# A nanobody against the helical face of a UPF0033 domain

A binder for this site must cover exposed hydrophobic side chains without stranding the charged and polar groups around them. The mostly helical surface belongs to a UPF0033 domain-containing protein from Gammaproteobacteria, and the binder is a 124-residue nanobody.

Target sequence: MDDEMVETARVIDALGLVCPEPVMMLHAEIRKTPAGGLVRLLATDPSAQRDVASFCRFLNHELLETHEGDDRFEFVIRKAMA

Starting nanobody: QVQLQESGGGLVQAGESLRLSCAASGGTFIIDIMGWFRQAPGKEREFVASITVATGVIYAMDFVKGRFTISRDNSKNTLYLQMNSLKPEDTAVYYCAALILDLDSSSDEPQNYWGQGTQVTVSS

Structure prediction before any mutation:
């Protein structure tokens, strides 16, 4: 994955929010994203790891990266190519 | 083998209502997510709404909020979509979909299953 593309992807700030808010925000932004486009999601809710993975699988989006940092989770999602 | 079967589509006038149903059956399975998609002529299939089975949490697109209600009957493994105040732009084939772990299969990961689709046509 191109690090510059990840750095310029739309960032969704869901820090401090709990289920279902992080996934709902992701869904809203994915709708606005062109096919093949990238979205980054930042969350603190531990349930986000399972929920994002299931959501991406259900909607056929690619979950490219999952990163657990000291105080947050970061996800990189590519919208399905259609 | 797990199968999804939709029903309840039809031809209605703008402003009227329809209720879609989707039954999951066949074998032994665990459903993670059930939901509805739709595809209008010449357009890509788009997500409408879903329920996460374990939590009951609902995700719905803004274009249907207040008009469509998604629900599920656990005792029957049946998903519903109540569609009110229908508009011509709601005309589409509506597909039931589910993320299912089929316990009779060799796969240990949930997979998407799709129904055959049910036509909803809204005339002005």
């Amino acid at each position: 994955m191109d690090d510059e593309m990840v750095e310029t992807a739309r960032v969704i700030d869901a820090l401090g929010l709990v289920c279902p808010e992080p996934v709902m925000m992701l869904h809203a932004e994915i709708r606005k994203t062109p096919a093949g486009g990238l979205v980054r999601l930042l969350a603190t809710d531990p349930s986000a790891q399972r929920d994002v993975a299931s959501f991406c699988r259900f909607l056929n989006h690619e979950l490219l990266e999952t990163h657990e940092g000291d105080d947050r989770f970061e996800f990189v999602i590519r919208k399905a190519m259609a | 083998q797990v199968q999804l079967q939709e029903s309840g589509g039809g031809l209605v006038q703008a402003g009227e209502s329809l209720r879609l149903s989707c039954a999951a059956s066949g074998g032994t399975f665990i459903i993670d997510i059930m939901g509805w998609f739709r595809q209008a002529p010449g357009k890509e299939r788009e997500f409408v709404a879903s329920i996460t089975v374990a939590t009951g949490v609902i995700y719905a697109m803004d274009f249907v909020k207040g008009r469509f209600t998604i629900s599920r009957d656990n005792s029957k493994n049946t998903l519903y979509l109540q569609m009110n105040s229908l508009k011509p732009e709601d005309t589409a084939v509506y597909y039931c979909a589910a993320l299912i772990l089929d316990l009779d299969s060799s796969s240990d990961e949930p997979q998407n299953y799709w129904g055959q689709g049910t036509q909803v046509t809204v005339s002005s």

Numbering runs sequentially along each chain, without an antibody scheme. All structures and effects here are computed, and none has been checked by experiment. Each mutant is compared with the parent sequence, the best design up to that point. Mutations always refer to the binder, and because they come in groups, their individual roles can only be inferred.

## CDR2 and the hydrophobic patch

The combination S50A, Y59F and P110Q is predicted to be beneficial and becomes the parent sequence. Ala50 rests against target Phe58, which serine only grazed. Phe59 trades target Pro20 for His27 and Phe55 while keeping Val23 and Met24, and the Gln110 backbone hydrogen-bonds to target Arg57. Shedding hydroxyls at 50 and 59 plausibly makes these side chains cheaper to bury.

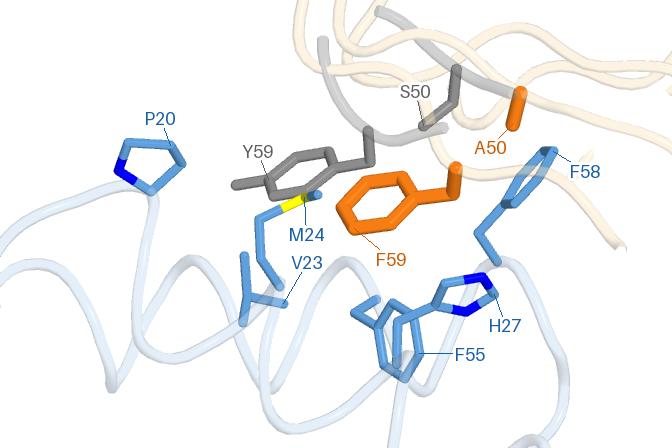
Y59F and S50A near target Val23, Met24, Phe55 and Phe58, with old side chains gray, new ones orange and target residues blue. Only one of the repeated predictions is pictured each time, with dashes for its possible hydrogen bonds; only those that persist from model to model count as bonds in the text.

## Around target Arg57 and Phe58

With L99Y and E109R, predicted affinity falls. Tyr99 still touches target Arg57 but gives up leucine's contact with Ser54, and binder Gln110 loses its hydrogen bond. Arg109 finds no lasting partner, and its positive charge may be unwelcome near the target's arginine.

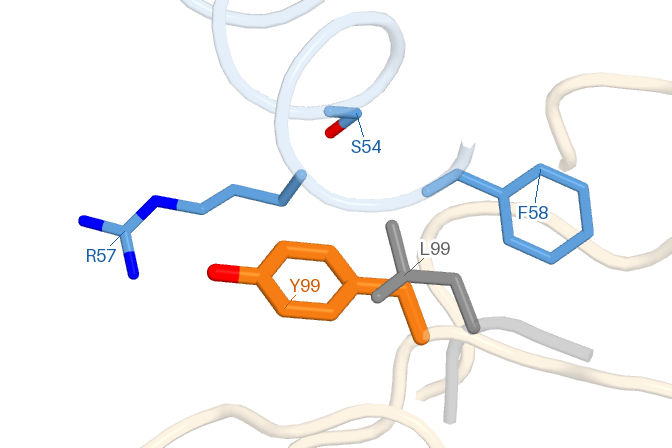
L99Y beside target Ser54, Arg57 and Phe58.

G35S, L99N and Q110L are predicted to be strongly deleterious, and the mutant cannot be placed reliably. In the parent, Gly35 skims target Phe58 and Leu99 lies against Ser54 and Arg57. Serine could crowd the first spot, while asparagine offers less nonpolar surface at the second.

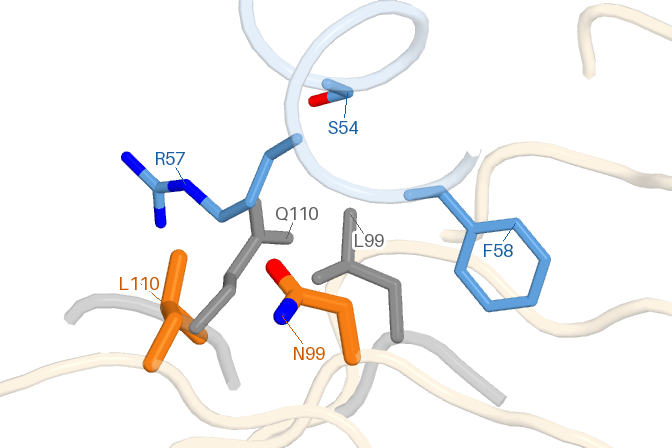
L99N and Q110L near target Ser54, Arg57 and Phe58.

Combining I33P, Q110D and N112T is expected to reduce affinity sharply, leaving no trustworthy binding mode. The parent's Ile33 covers target Ser54 and Phe58, and its Asn112 hydrogen-bonds to the backbone of target Arg57 and Phe58. Proline may distort CDR1, and threonine may be too short to replace the amide.

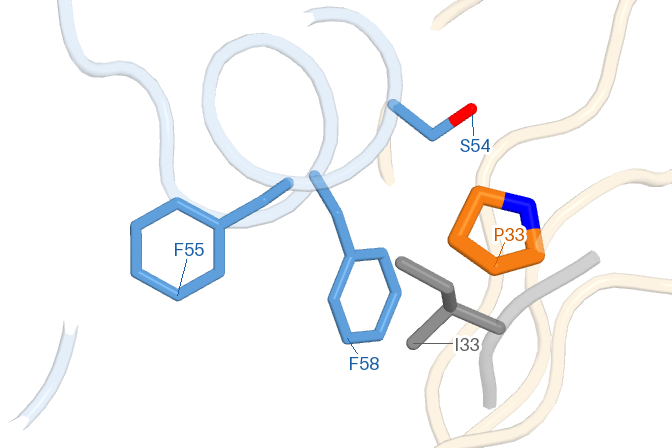
I33P beside target Ser54, Phe55 and Phe58.

The mutant carrying G35F, E109T and Q110G is computed to be highly unfavorable, with an unresolved orientation. A ring at 35 may claim space that target Phe58 needs, and glycine could loosen the backbone that binds target Arg57. Glu109 had little contact to lose.

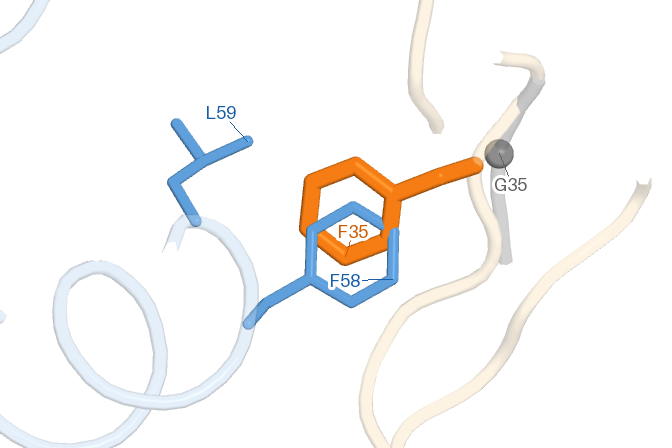
G35F overlaid on the parent's pose, near target Phe58 and Leu59.

## The Met24 side and the CDR3 rim

Predicted affinity drops with V57L, F59D and Q110G. Asp59 hydrogen-bonds to target His27 and forms a salt bridge with Arg31, but abandons Val23, Met24 and Phe55. Leu57 keeps target Met24 and loses Pro20, while Gly110 lacks the hydrogen bond to target Arg57. The new polar pairs apparently do not repay these losses.

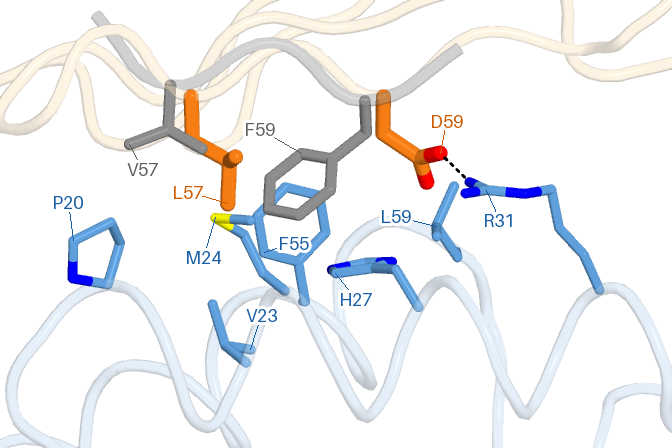
F59D and V57L among target Pro20, Met24, His27, Arg31 and Phe55.

S106D, S107D and Q110P are predicted to destabilize the complex. Like the serines, neither aspartate engages the target, and Pro110 keeps the backbone hydrogen bond to target Arg57. The losses occur elsewhere, perhaps through altered loop shape: binder Asp32 releases target Ser54, and Asn112 no longer leans on target Phe58.

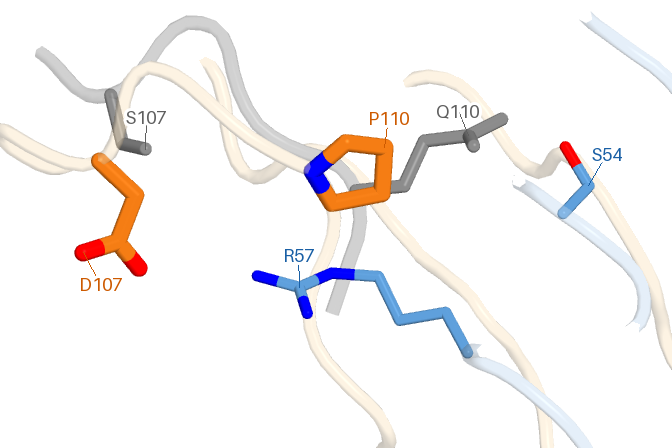
Q110P and S107D with target Ser54 and Arg57.

For I33P, F59L and N112D, predicted affinity falls steeply and no dependable arrangement emerges. Leucine offers target Val23, Met24, His27 and Phe55 less surface than phenylalanine does. Aspartate cannot donate the side-chain hydrogen bonds of Asn112, and proline again displaces Ile33 from beside target Phe58.

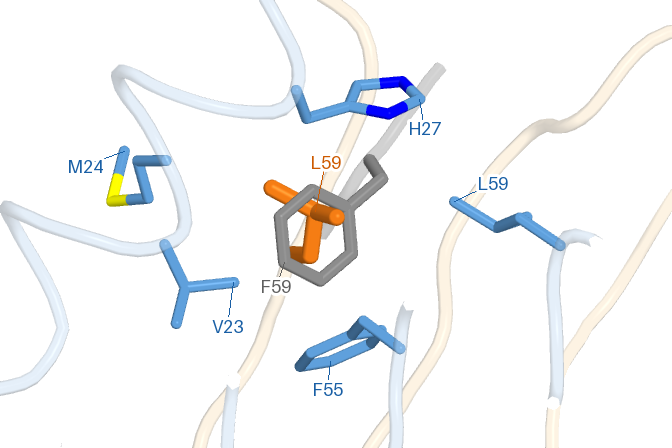
F59L facing target Val23, Met24, His27, Phe55 and Leu59.

The pair D32S and F59R is predicted to be very deleterious, with the binder's position left uncertain. It removes the carboxylate that hydrogen-bonds to target Ser54 and puts a charge where a ring covered target Val23, Met24 and Phe55, a probable cost in desolvation.

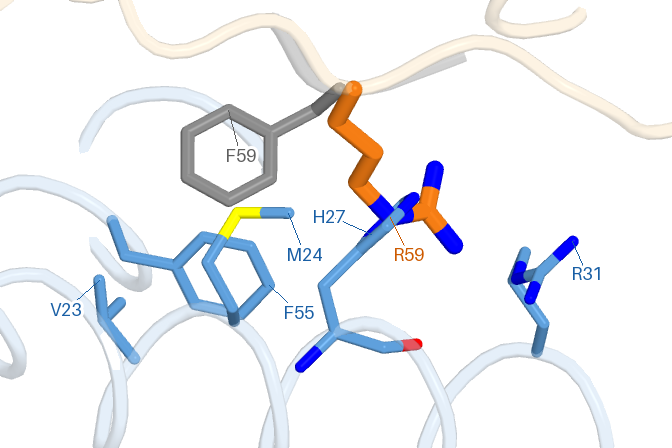
F59R overlaid on the parent's pose, near target Val23, Met24, His27, Arg31 and Phe55.

## Where CDR1 meets CDR2

I33R, A50W and F59S are computed to be unfavorable. The binder shifts, and Arg33 leaves target Ser54 and Phe58 to pair with Asp51, close to the like charge of target Arg50. Trp50 still meets target Phe58, but Ser59 touches only Pro20 and Met24. New salt bridges from binder Glu44 and Glu46 to target Lys79 and Arg31, respectively, do not appear to compensate.

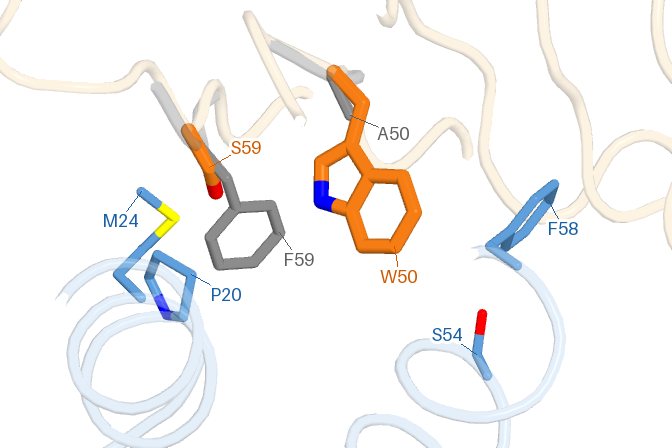
F59S and A50W near target Pro20, Met24, Ser54 and Phe58, with the old binder overlaid on the new pose.

Together, M34Y and V57T are expected to enhance affinity, and both are carried forward. Thr57 contacts target Cys19 and Pro20, where valine touched Pro20 and Met24; Tyr34 makes no persistent contact. Binder Ile33 and Ala50 now reach target Phe55, and Phe59 reaches Pro20. This reseating may outweigh the lost links from Ala50 to target Phe58, Phe59 to target His27 and Asp62 to target Arg31.

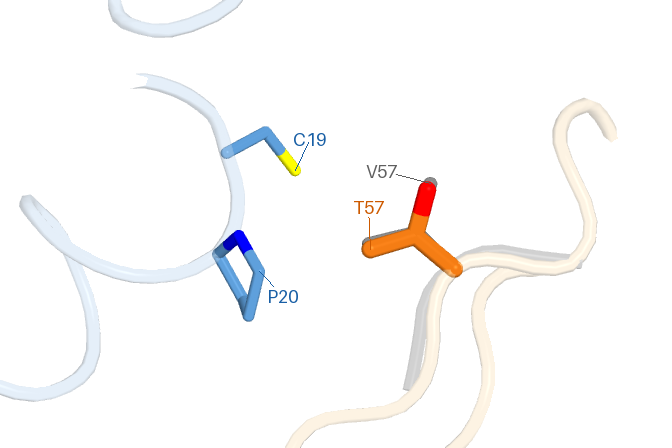
V57T beside target Cys19 and Pro20, with the old binder overlaid on the new pose.

## Around target Ser54 and Phe55

I33Y, L99I and N112G are predicted to destabilize the complex severely, and no credible docking remains. Tyrosine may be too large for the space Ile33 fills among target Ser54, Phe55 and Phe58. Isoleucine reshapes the surface facing target Arg57, and glycine deletes the amide that binds the target backbone.

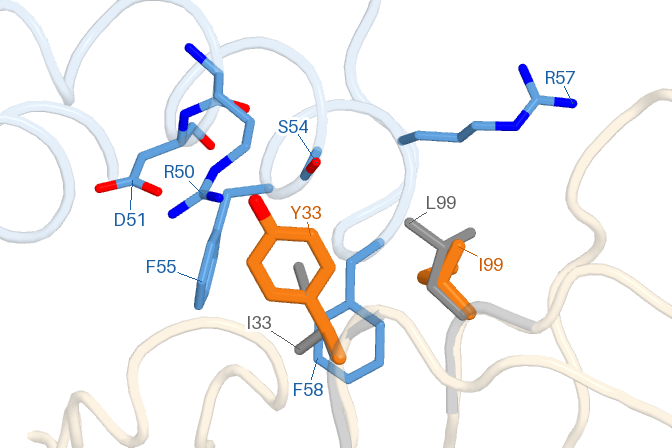
I33Y and L99I overlaid on the parent's pose, near target Ser54, Phe55, Arg57 and Phe58.

A large fall in predicted affinity follows I33M, A50K and A98S, again without a reliable placement. The parent's Ile33 and Ala50 both touch target Phe55, so lysine probably brings bulk and charge into a nonpolar space. Flexible methionine may contribute, whereas Ala98 only brushed target Phe58.

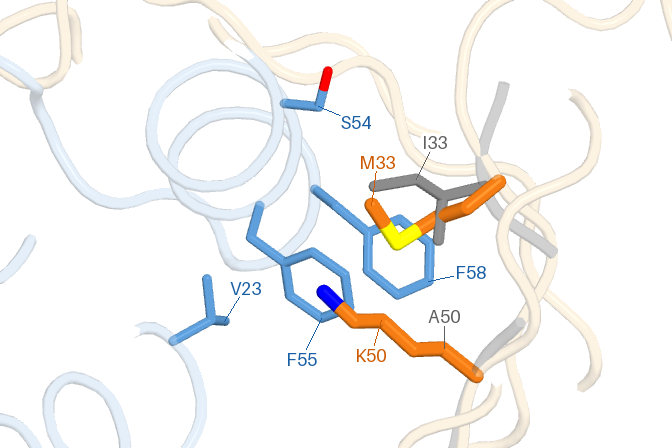
I33M and A50K overlaid on the parent's pose, near target Val23, Ser54, Phe55 and Phe58.

D32L, A97V and L99Q are computed to be strongly unfavorable. Leu32 loses aspartate's hydrogen bond to target Ser54. Val97 keeps alanine's contact with target Phe58, while Gln99 leaves target Arg57 to touch Phe58 and hydrogen-bond to the Ser54 backbone. These exchanges do not fully explain so large an effect.

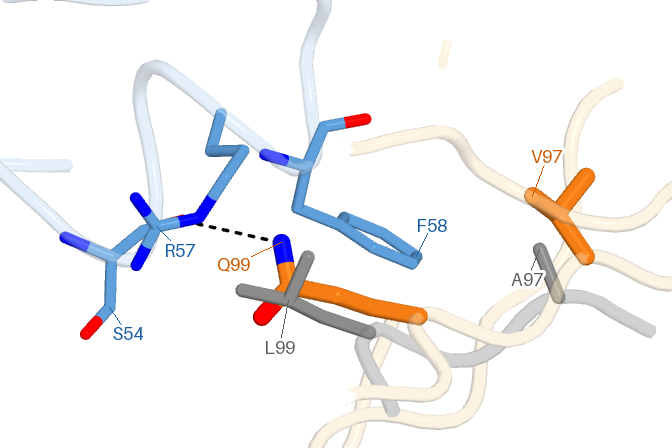
L99Q and A97V beside target Ser54, Arg57 and Phe58.

A98V, L99T and Q110Y are predicted to stabilize the complex and join the parent sequence. Thr99 keeps target Arg57 but leaves Ser54, Tyr110 replaces a backbone hydrogen bond with packing against Arg57, and Val98 remains marginal. Binder Asp32 gains a salt bridge to Arg57, perhaps because the smaller threonine makes room. Binder Ala50 returns to target Phe58, as it and Ile33 leave target Phe55.

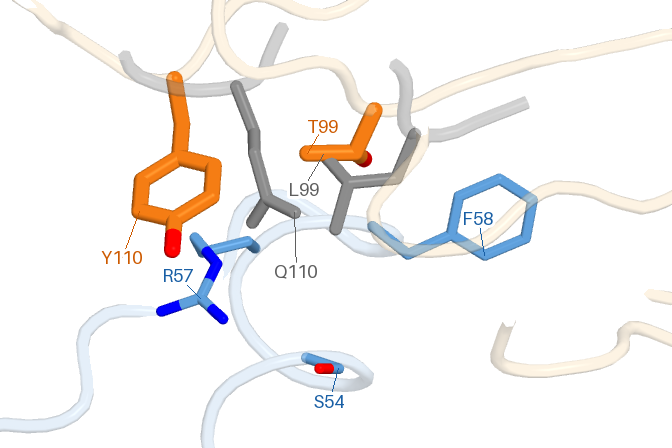
L99T and Q110Y beside target Ser54, Arg57 and Phe58.

## Both ends of the helical face

A50L with F59M is expected to reduce affinity greatly, and the complex becomes ill-defined. The parent's Phe59 now spans target Pro20, Val23, Met24, Asp51 and Phe55, which a flexible chain may cover poorly. Leucine may also overfill the gap that Ala50 occupies beside target Phe58.

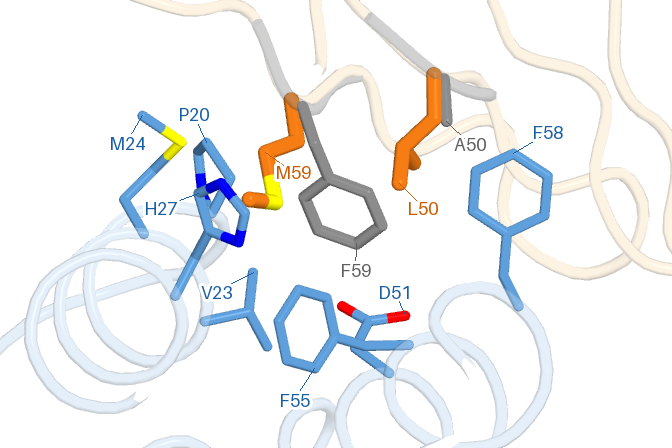
F59M and A50L near target Pro20, Val23, Met24, Phe55 and Phe58.

Introducing D32W, Y34R and T57L is predicted to be highly deleterious, with no convincing orientation. Tryptophan cannot reproduce Asp32's salt bridge to target Arg57, and leucine lacks the hydroxyl with which the parent's Thr57 now binds target Asp51. Tyr34 only grazes target Phe58, so any effect there is probably indirect.

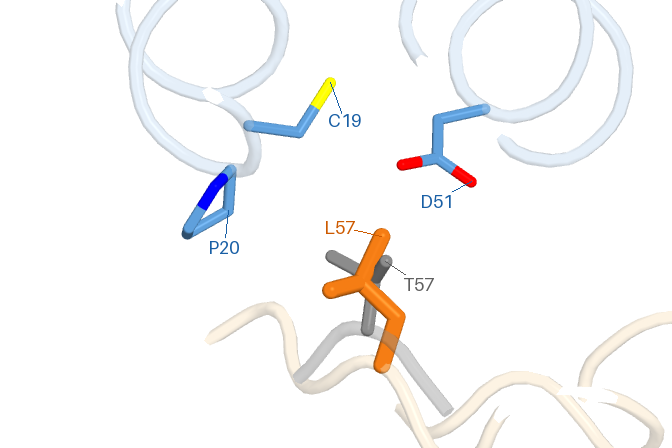
T57L overlaid on the parent's pose, near target Cys19, Pro20 and Asp51.

Predicted affinity falls sharply with I33W, T55G and T99L. Trp33 adds contact with target Phe55 and Leu99 with target Phe58, but Gly55 forfeits threonine's hydrogen bond to target Asp51 and its contact with target Arg50. Binder Ala50 and Thr57 also slip off target Phe58 and Pro20, respectively, suggesting that extra bulk disturbs the fit.

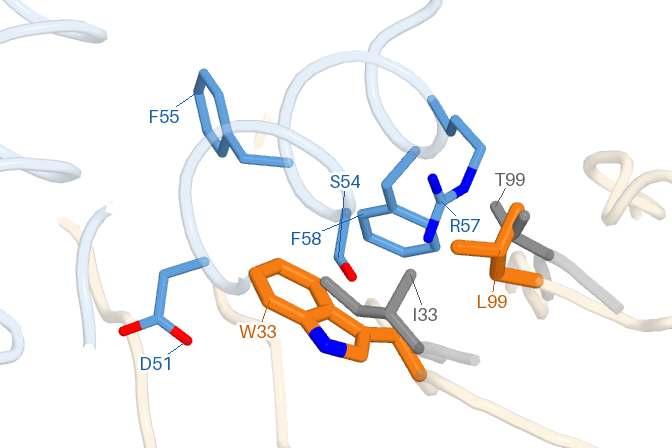
I33W and T99L among target Asp51, Ser54, Phe55, Arg57 and Phe58.

D32G and Y110V are computed to be very unfavorable, and the binding mode is indeterminate. Both alter partners of target Arg57, removing a carboxylate and an aromatic ring. Glycine also gives up the hydrogen bond to target Ser54.

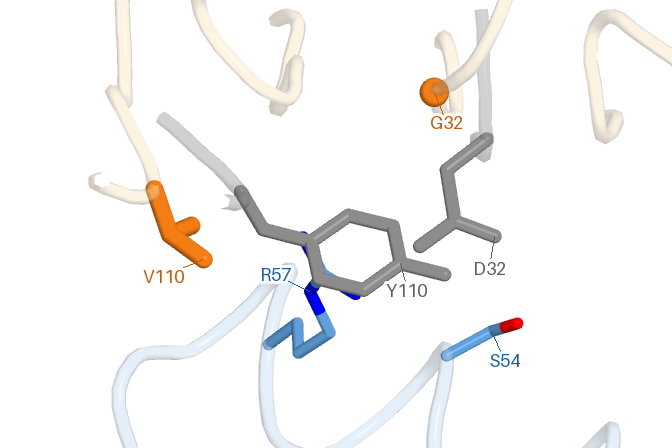
D32G and Y110V beside target Ser54 and Arg57.

## What this target wants from a binder

The best design carries M34Y, S50A, V57T, Y59F, A98V, L99T and P110Y. Its predicted affinity is far above that of the starting nanobody, although the modelled interface is only moderately confident.

Final nanobody: QVQLQESGGGLVQAGESLRLSCAASGGTFIIDIYGWFRQAPGKEREFVAAITVATGTIFAMDFVKGRFTISRDNSKNTLYLQMNSLKPEDTAVYYCAVTILDLDSSSDEYQNYWGQGTQVTVSS

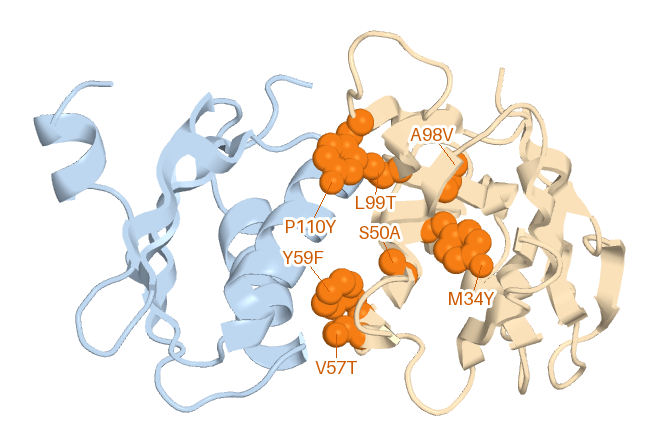
The final complex, with the target pale blue, the binder pale orange and side chains that differ from the start as orange spheres.

The predictions favor a closely fitted nonpolar center. Binder Phe59 covers target Pro20, Val23, Met24 and Phe55, while Ile33, Phe37, Phe47, Ala50 and Ala97 surround target Phe58. Keeping phenylalanine at 59, isoleucine at 33 and small residues at 35 and 50 looks safest.

At the rim, they favor specific polar partners: Asp32 for target Ser54 and Arg57, Thr55 and Thr57 for target Asp51, and the Asn112 amide for the target backbone. Compact Thr99 and aromatic Tyr110 complete the setting for target Arg57.

Subject to the caveat that no mutation is tested alone, the predictions argue against charge or extra bulk in the center, against removing these polar partners, and against trading hydrophobic coverage for peripheral salt bridges.